A nanobody against a DUF6869 domain-containing protein from Paracoccaceae

The starting design is a 125-residue nanobody that meets its target mainly through CDR2 and CDR3. The target sequence may represent one domain of the full protein.

Target: MSTPLPPELLTKFKDEPDCPAGTVTIDDLAAHWLAAPLGDQPNWAQSCVFVIGEVPGWAWEFVTCALPRLATPIHAVILAAGPLEDLIQAHGLFMIDQIEALAQTSARFRYVLSGVEFYDTDDAAEIDMFERLAKLRGPAMKSGIPVGGPLPAADGVVSVD

Starting nanobody: DVQLVESGGGLVQPGGSLRLSCAASGRNLEPYNFGWFRQAPGKEREFVVAIKGKRIIYDAVSLEGRFTISRDNAKNTVYLQINSLRPEDTAVYYCASVWYGPGRWLRDPDGYNYWGQGTLVTVSS

Predicted starting complex, target first:
Amino acid sequence: MSTPLPPELLTKFKDEPDCPAGTVTIDDLAAHWLAAPLGDQPNWAQSCVFVIGEVPGWAWEFVTCALPRLATPIHAVILAAGPLEDLIQAHGLFMIDQIEALAQTSARFRYVLSGVEFYDTDDAAEIDMFERLAKLRGPAMKSGIPVGGPLPAADGVVSVD
Amino acid sequence: DVQLVESGGGLVQPGGSLRLSCAASGRNLEPYNFGWFRQAPGKEREFVVAIKGKRIIYDAVSLEGRFTISRDNAKNTVYLQINSLRPEDTAVYYCASVWYGPGRWLRDPDGYNYWGQGTLVTVSS
């Protein structure tokens, strides 16, 4: 069962177009987020994704709910450069084992991970985390766009080397 | 829309410090990322530092940690603290912003939708 969003989060967006009146789960949010147009301003779904990113469990659930729903490489880019990158920056040390475990089995997740920009750091734990993640990425990123070809299937398996 | 106004530039001595401000208006800052860039005469615009959420993104070794970005969401203001100023730091400094999620590289000027007009920092030799 997907986690419902706190009702108070949705209250401030109730007058926005396409914001649901009832309970919205993180899985529902992922569907709406992918359907939202990319403009110069965030909509309710994009704003909610930013807010839930502060909670490690919710941020991870969002990524895992969004992953099977991706339909295009551009969906992968926005997941990589937004919620996944933010999760790694804010919670990566706490979440590294879960991130690594998914990347070892999901070709699609490796594709998305290739779109994440690493930050410069002198923290030994963060350096170790980025070295681990670098081994799991797909082809190198160019201008924030994965260059590894078409979006892998949701159930695509990683080739063991 | 977000409008950005830089301030705090001026003439400083080598080894001095300066704090630049970037006042943002029109919207709450929380869903926006901010970057500082600079452009010296005759040179390309160069990435200095950015802030994404709570995380600082540096141009690593070349800046030697002399540049620090911070944000104050209550004041809708982003700051650039510049320490140990050198003549090579003479440039127009620009604040830039983009909202969360559009798949942009924050070290790339093309990753930002909103720009200030810039503030000149001159470090006397």
């Amino acid at each position: 069962m997907s986690t419902p969003l706190p009702p108070e989060l949705l209250t401030k967006f109730k007058d926005e177009p396409d914001c649901p009146a009832g309970t919205v789960t993180i899985d529902d949010l992922a569907a709406h987020w992918l359907a939202a147009p990319l403009g110069d301003q965030p909509n309710w779904a994009q704003s909610c994704v930013f807010v839930i990113g502060e909670v490690p469990g919710w941020a991870w659930e969002f990524v895992t709910c969004a992953l099977p729903r991706l339909a295009t490489p551009i969906h992968a880019v926005i997941l990589a450069a937004g919620p996944l990158e933010d999760l790694i920056q804010a919670h990566g040390l706490f979440m590294i084992d879960q991130i690594e475990a998914l990347a070892q089995t999901s070709a699609r997740f490796r594709y998305v991970l290739s779109g994440v920009e690493f930050y410069d750091t002198d923290d030994a734990a963060e350096i170790d985390m980025f070295e681990r993640l670098a081994k799991l990425r797909g082809p190198a990123m160019k201008s924030g766009i994965p260059v590894g070809g078409p979006l892998p299937a949701a159930d695509g398996v990683v080739s063991v080397d | 829309d977000v409008q950005l106004v830089e301030s705090g530039g001026g003439l400083v001595q080598p080894g001095g410090s300066l704090r630049l401000s970037c006042a943002a208006s029109g919207r709450n800052l929380e869903p926006y990322n901010f970057g500082w860039f600079r452009q010296a005469p005759g040179k390309e615009r160069e990435f200095v530092v950015a802030i994404k959420g709570k995380r600082i993104i540096y141009d690593a070794v070349s800046l030697e940690g002399r540049f620090t970005i911070s944000r104050d969401n209550a004041k809708n203001t982003v700051y650039l603290q510049i320490n140990s100023l050198r003549p090579e730091d003479t440039a127009v400094y620009y604040c830039a912003s983009v909202w969360y999620g559009p798949g942009r590289w924050l070290r790339d000027p093309d990753g930002y939708n909103y720009w200030g007009q810039g503030t000149l920092v001159t470090v006397s030799s």

Numbering runs sequentially along each chain, with no antibody scheme. All structures and binding outcomes here are computational estimates, and none has been measured.

In CDR3, nanobody W99 hydrogen-bonds to the backbone of target loop residues G39 and D40 and lies against Q41, P42 and Q46. Nanobody N113 hydrogen-bonds to target D40, while Y114 and framework residue D1 both bond to Q41. In CDR2, K52 forms a salt bridge with target E85 and a hydrogen bond to the A81 backbone, and R55 rests against target Y119. Each candidate carries one nanobody mutation and is compared with the parent, the best design up to that point.

Candidate 1. W99Q, in CDR3, is predicted to weaken binding. The tryptophan bonds to the backbone of target G39 and D40 and covers Q41, P42 and Q46, whereas the glutamine variant has no reliable placement. Glutamine can still donate hydrogen bonds, so the missing feature is probably the broad, rigid ring. W99 stays.

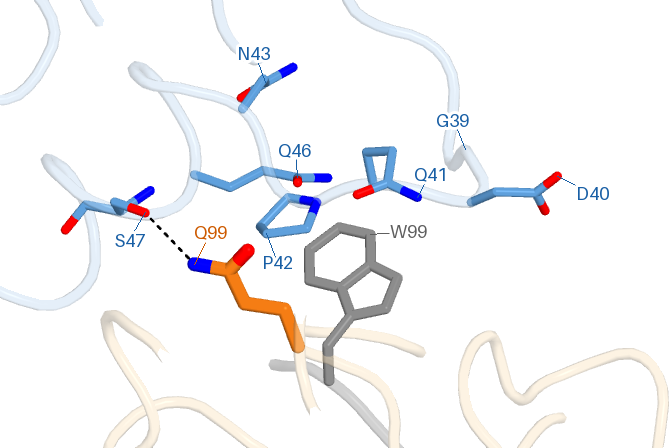
W99Q beside target G39 to N43, Q46 and S47, with the old side chain in gray, the new one in orange and target residues in blue. In every panel, a dashed line is a polar contact in that particular model; the discussion ignores those that don't recur across predictions.

Candidate 2. With Y100N, in CDR3, the modelled interface improves. The tyrosine has no consistent partner, but asparagine hydrogen-bonds to target D86. The nanobody shifts, bringing P102 against target I78 and letting R104 bond to the G39 backbone, while R55 leaves Y119. A short amide donor appears to suit this acidic spot better than a bulky ring. This candidate becomes the parent.

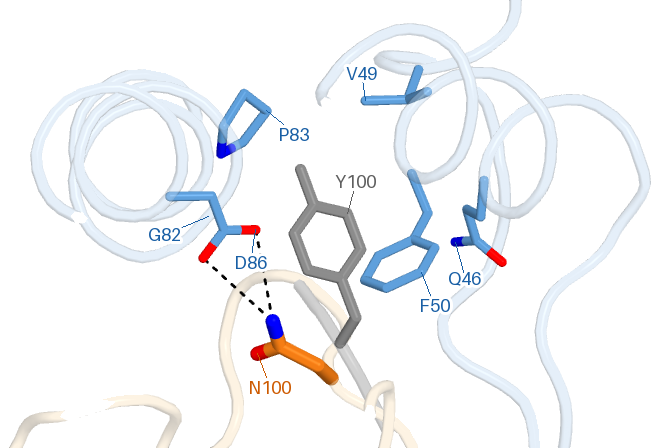
Y100N with target Q46, V49, F50, G82, P83 and D86.

Candidate 3. E30I, in CDR1, is expected to help binding. Neither side chain holds a steady contact, so the effect seems indirect. Nanobody Y32 now meets target P42, R55 bonds to the F118 backbone, and D1 switches to its own backbone to bond with Q41. R55 loses a salt bridge to target E85, and P102 leaves I78. Removing a negative charge near an acidic target may contribute. I30 is carried forward.

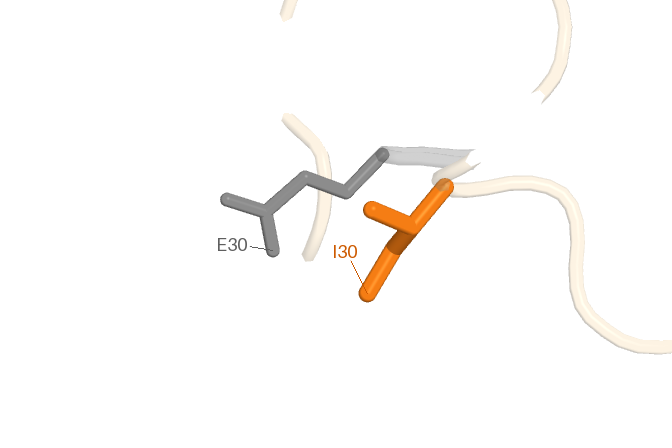
E30I, with no target residue near enough to be drawn.

Candidate 4. G101T, in CDR3, is predicted to destabilize the complex considerably. Glycine only grazes target A81, and threonine finds no lasting partner. Nanobody W99 gains a bond to the target D40 backbone, but the backbone bonds from D1 to target Q41 and from G103 to target E117 disappear. A branched residue may reshape the loop unfavorably in this parent, which is retained.

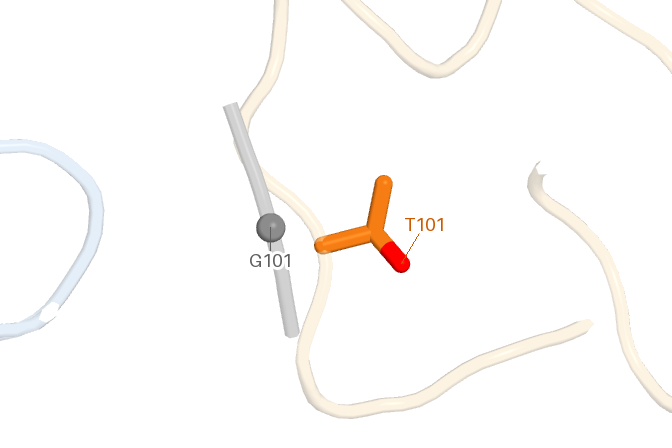
G101T, with no target residue within drawing range.

Candidate 5. For K54H, in CDR2, predicted binding is weaker. The lysine exchanges backbone-mediated hydrogen bonds with target Q89, lies along Y119 and forms a salt bridge with E126. Histidine instead touches and bonds to the target's E54 in an altered pose. Nanobody N28, P31 and K52 gain contacts, but R55 loses its hold on target E117 and F118. Shorter and mostly uncharged, histidine probably cannot replace lysine's link to E126. The parent is unchanged.

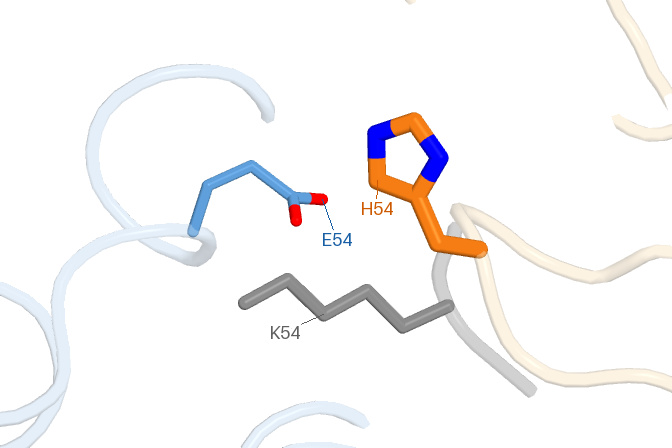
K54H near target E54, with the old binder overlaid on the new pose.

Candidate 6. Y32F, in CDR1, makes the modelled interface deteriorate sharply. Tyrosine sits against target P42, and phenylalanine keeps no regular contact. As the nanobody moves, N100 engages target F50 and D86, but the D1–Q41, R55–F118 and P102–A81 contacts across the interface are lost. Only a hydroxyl has been removed, which suggests that it helps position the ring or loop, although no bond from it to the target is seen. Y32 is kept.

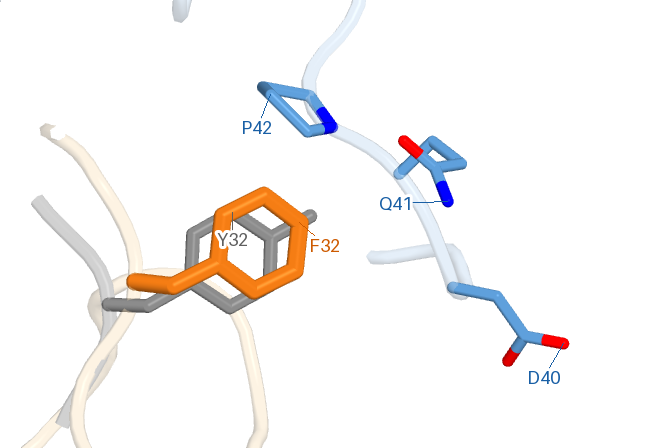
Y32F with target D40, Q41 and P42.

Candidate 7. P102T, in CDR3, is expected to hurt binding. Proline nestles against target V77 and A81, while threonine merely brushes L38. In the changed pose, nanobody K52 and N100 gain hydrogen bonds, but D1, R55 and G103 each lose one. Proline's nonpolar ring likely suits this hydrophobic patch while also restraining the loop. The mutation is dropped.

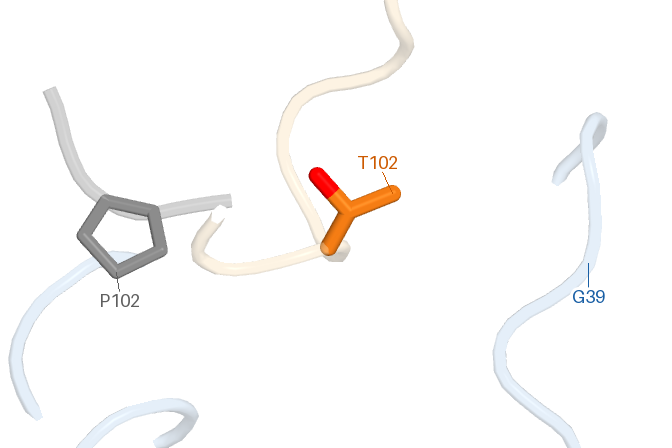
P102T near target G39, with the old binder superimposed on the new pose.

Candidate 8. With W99Y, in CDR3, predicted binding is much weaker. In this parent the tryptophan bonds to the target G39 backbone and spans Q41, P42, Q46 and F50. The tyrosine variant cannot be placed with confidence. Together with the glutamine result, this suggests that neither a donor nor a smaller aromatic ring replaces the indole's size and bonding geometry. W99 remains.

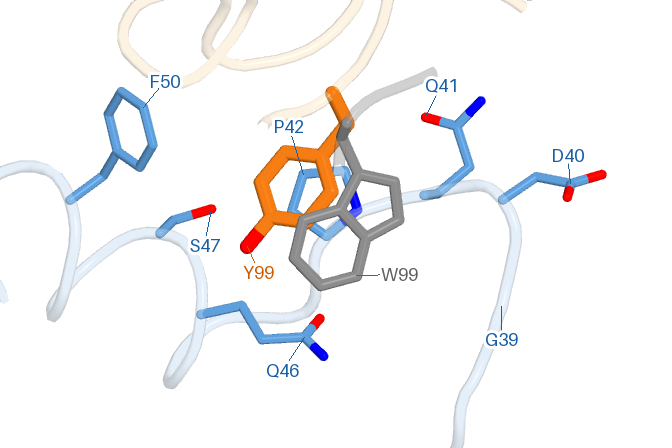
W99Y among target G39 to P42, Q46, S47 and F50.

Candidate 9. K54D, in CDR2, is predicted to destabilize the complex severely. The lysine's contacts with target Q89, Y119 and E126 give way to an uncertain binding mode. Aspartate is too short to offer the same surface to Y119 and would bring a negative charge toward E126, both plausible costs. The parent keeps K54.

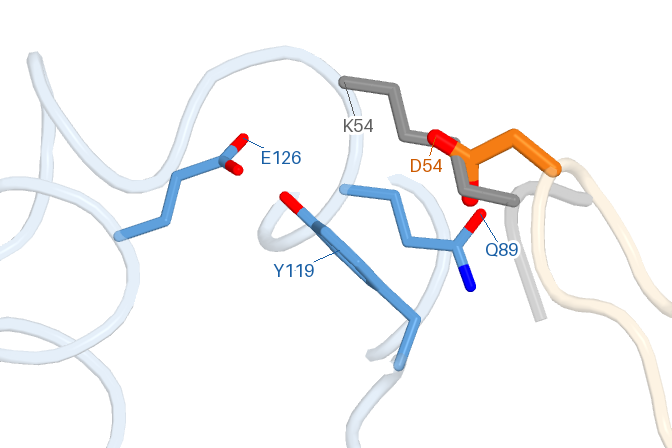
K54D with target Q89, Y119 and E126, the variant overlaid on the parent's pose.

Candidate 10. After R27K, in CDR1, the modelled interface deteriorates markedly. Arginine forms a salt bridge with target E16, but lysine, despite its matching charge, finds no stable partner. Nanobody D1 and Y32 lose target Q41 and P42, P102 trades A81 for L38 and I78, and N100 bonds to D86. These changes do not single out a cause for so large an effect. The parent stands.

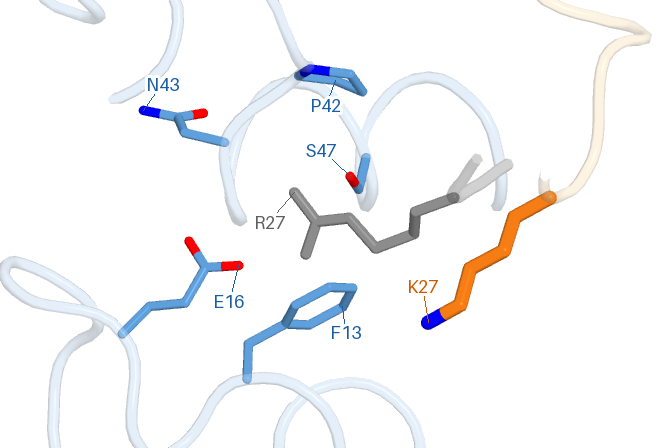
R27K with target F13, E16, P42, N43 and S47.

Candidate 11. K54N, in CDR2, is expected to hurt binding badly. No dependable pose emerges to replace the one in which lysine engages target Q89, Y119 and E126. Asparagine is neutral, so charge repulsion cannot be the whole explanation at this position. The loss of length and positive charge is a likelier common cause. The mutation is set aside.

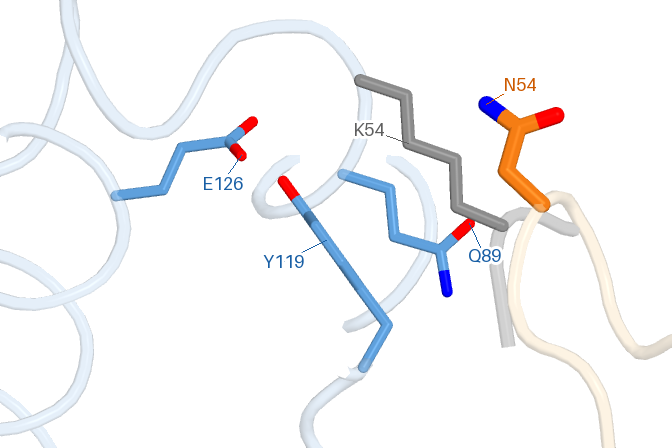
K54N with target Q89, Y119 and E126, the variant placed on the parent's pose.

Candidate 12. For K54Q, in CDR2, predicted binding is far weaker. Glutamine reaches farther than asparagine, yet the variant again lacks a well-defined placement, leaving no sign of lysine's contacts with target Q89, Y119 and E126. Every replacement tried here lacks a dependable positive charge, which points to the E126 salt bridge, though charge and reach are not separated. K54 is retained.

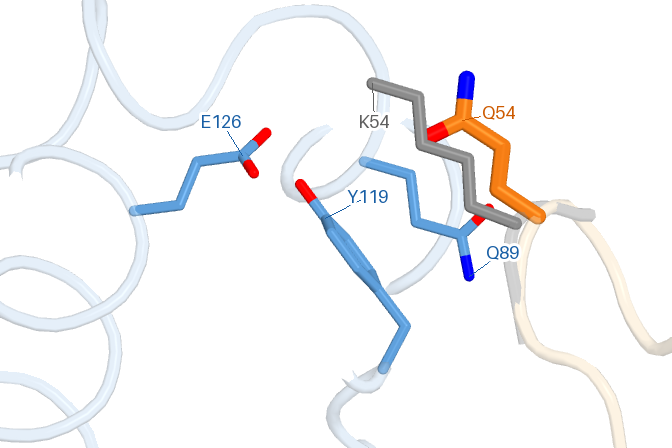
K54Q with target Q89, Y119 and E126, the variant superimposed on the parent's pose.

Candidate 13. R27N, in CDR1, is predicted to stabilize the complex. Asparagine gives up the salt bridge with target E16 and makes no steady contact of its own. The nanobody resettles, with I30 against target P42 and S47 and the K52 backbone bonded to Q89, while the D1–Q41, Y32–P42 and R55–E117 links are lost. Since lysine also forfeits E16, that bridge does not decide the outcome. The benefit more likely comes from the new seating of CDR1. This is the new parent.

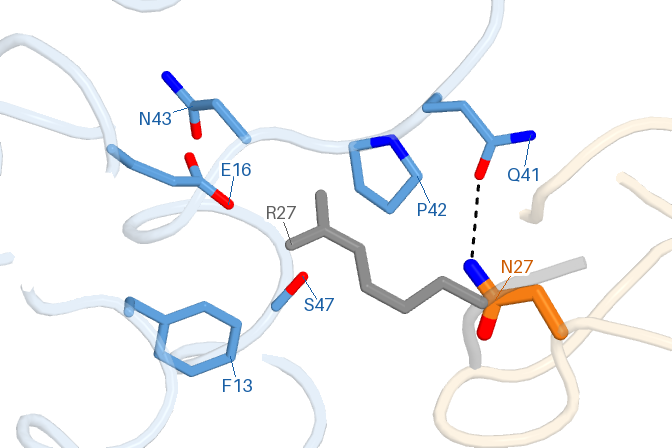
R27N with target F13, E16, Q41 to N43 and S47.

Candidate 14. With G53N, in CDR2, the modelled interface deteriorates substantially. Glycine makes only glancing contact with target Q89, whereas asparagine hydrogen-bonds to D86. Nanobody R55 also meets Y119, but I30 leaves S47 and the K52 backbone loses Q89. A side chain between K52 and K54 may distort the loop, costing more than the added bond returns. G53 stays.

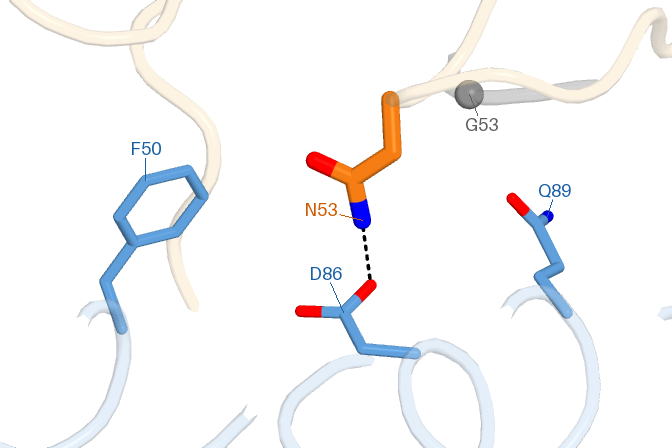
G53N with target F50, D86 and Q89.

Candidate 15. G101T, in CDR3, is expected to help binding on this parent. Glycine has no persistent contact here, threonine lightly touches target L38, and neighboring P102 gains contact with target G82. The same mutation is strongly unfavorable in candidate 4, whose parent differs only in having R27. The pose that accompanies N27 probably accommodates threonine, letting P102 sit more snugly. T101 is carried forward.

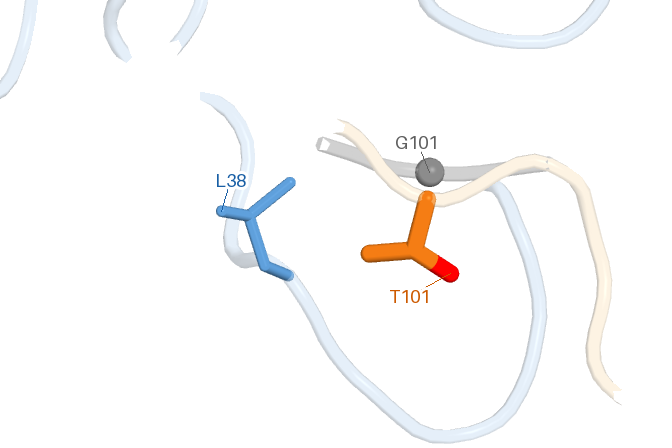
G101T beside target L38.

Candidate 16. R55S, in CDR2, greatly weakens predicted binding. Arginine lies against target E117, and with serine the complex has no clearly predicted arrangement. Although no salt bridge is evident in this parent, a long, positive side chain plausibly complements the acidic surface in a way that serine cannot. R55 is kept.

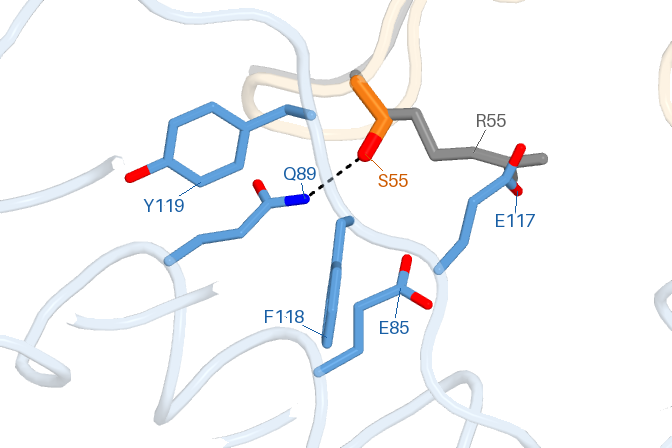
R55S with target E85, Q89 and E117 to Y119.

Candidate 17. P31A, in CDR1, is predicted to destabilize the complex strongly. Both residues contact target F50, but the pose changes and nanobody I30 loses P42, S47 and F50. Salt bridges gained by R55 and R104 with target E117 do not compensate. Proline's rigidity probably holds its neighbor against this largely nonpolar surface. The parent is unchanged.

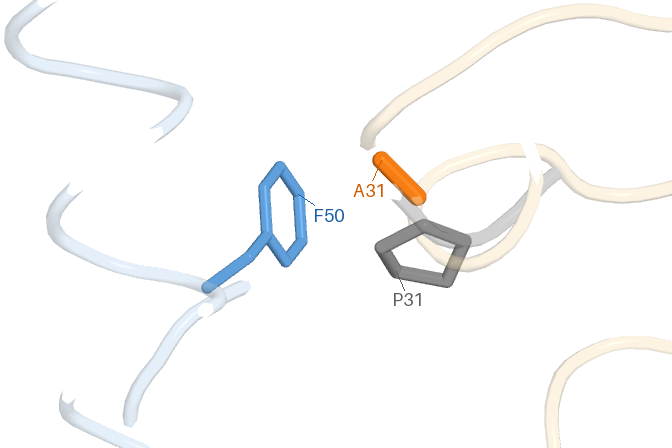
P31A beside target F50.

Candidate 18. N100Y, in CDR3, leaves predicted binding much weaker. Asparagine touches target F50 and hydrogen-bonds to D86, while restoring the original tyrosine yields no trustworthy pose. This agrees with candidate 2 and suggests that the space favors a compact polar group over a large ring. N100 is retained.

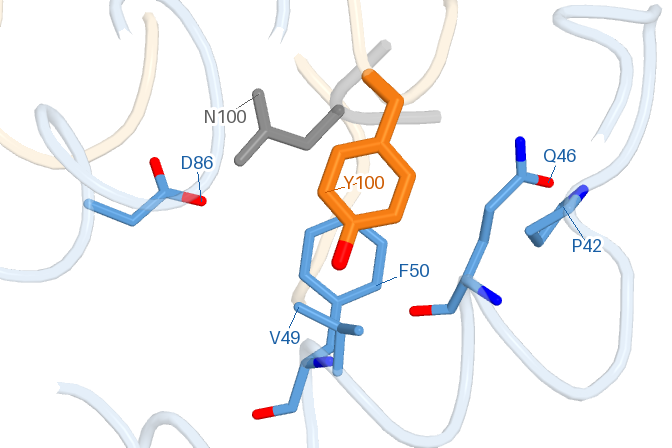
N100Y with target P42, Q46, V49, F50 and D86, the variant overlaid on the parent's pose.

The best design is candidate 15, which carries R27N+E30I+Y100N+G101T. Its interface is modelled with confidence, and its predicted binding is far stronger than that of the starting design.

Final nanobody: DVQLVESGGGLVQPGGSLRLSCAASGNNLIPYNFGWFRQAPGKEREFVVAIKGKRIIYDAVSLEGRFTISRDNAKNTVYLQINSLRPEDTAVYYCASVWNTPGRWLRDPDGYNYWGQGTLVTVSS

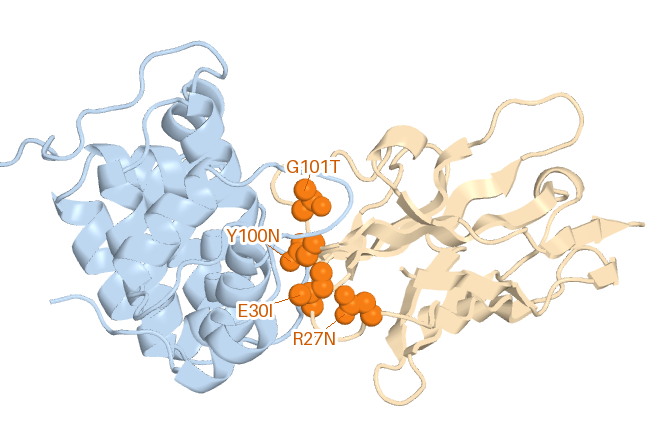
The final complex, with the target in pale blue, the nanobody in pale orange and side chains that differ from the start as orange spheres.

Around the target's G39–P42 loop and nearby Q46 and F50, the predictions favor tryptophan at nanobody position 99, which combines a broad surface with backbone hydrogen bonding. N113 and Y114 add bonds to target D40 and Q41, though neither is varied here. Nonpolar I30 and rigid P31 cover the patch around target F50. In CDR3, a small amide at 100 suits target D86, and proline at 102 suits I78, A81 and G82.

On the acidic side of the site, the predictions favor long, positive side chains in CDR2: K54 reaching past target Y119 to E126, and R55 alongside E117. K52, also not varied, pairs with target E85. Supporting positions matter too, with tyrosine preferred at 32, glycine at 53, asparagine at 27, and threonine at 101 only once N27 is present.

The predictions argue against shrinking W99, shortening or neutralizing K54 and R55, putting tyrosine at 100, or replacing either interface proline. They also caution against trusting a conservative substitution or one extra polar contact, since either can come with losses elsewhere that leave the modelled interface worse.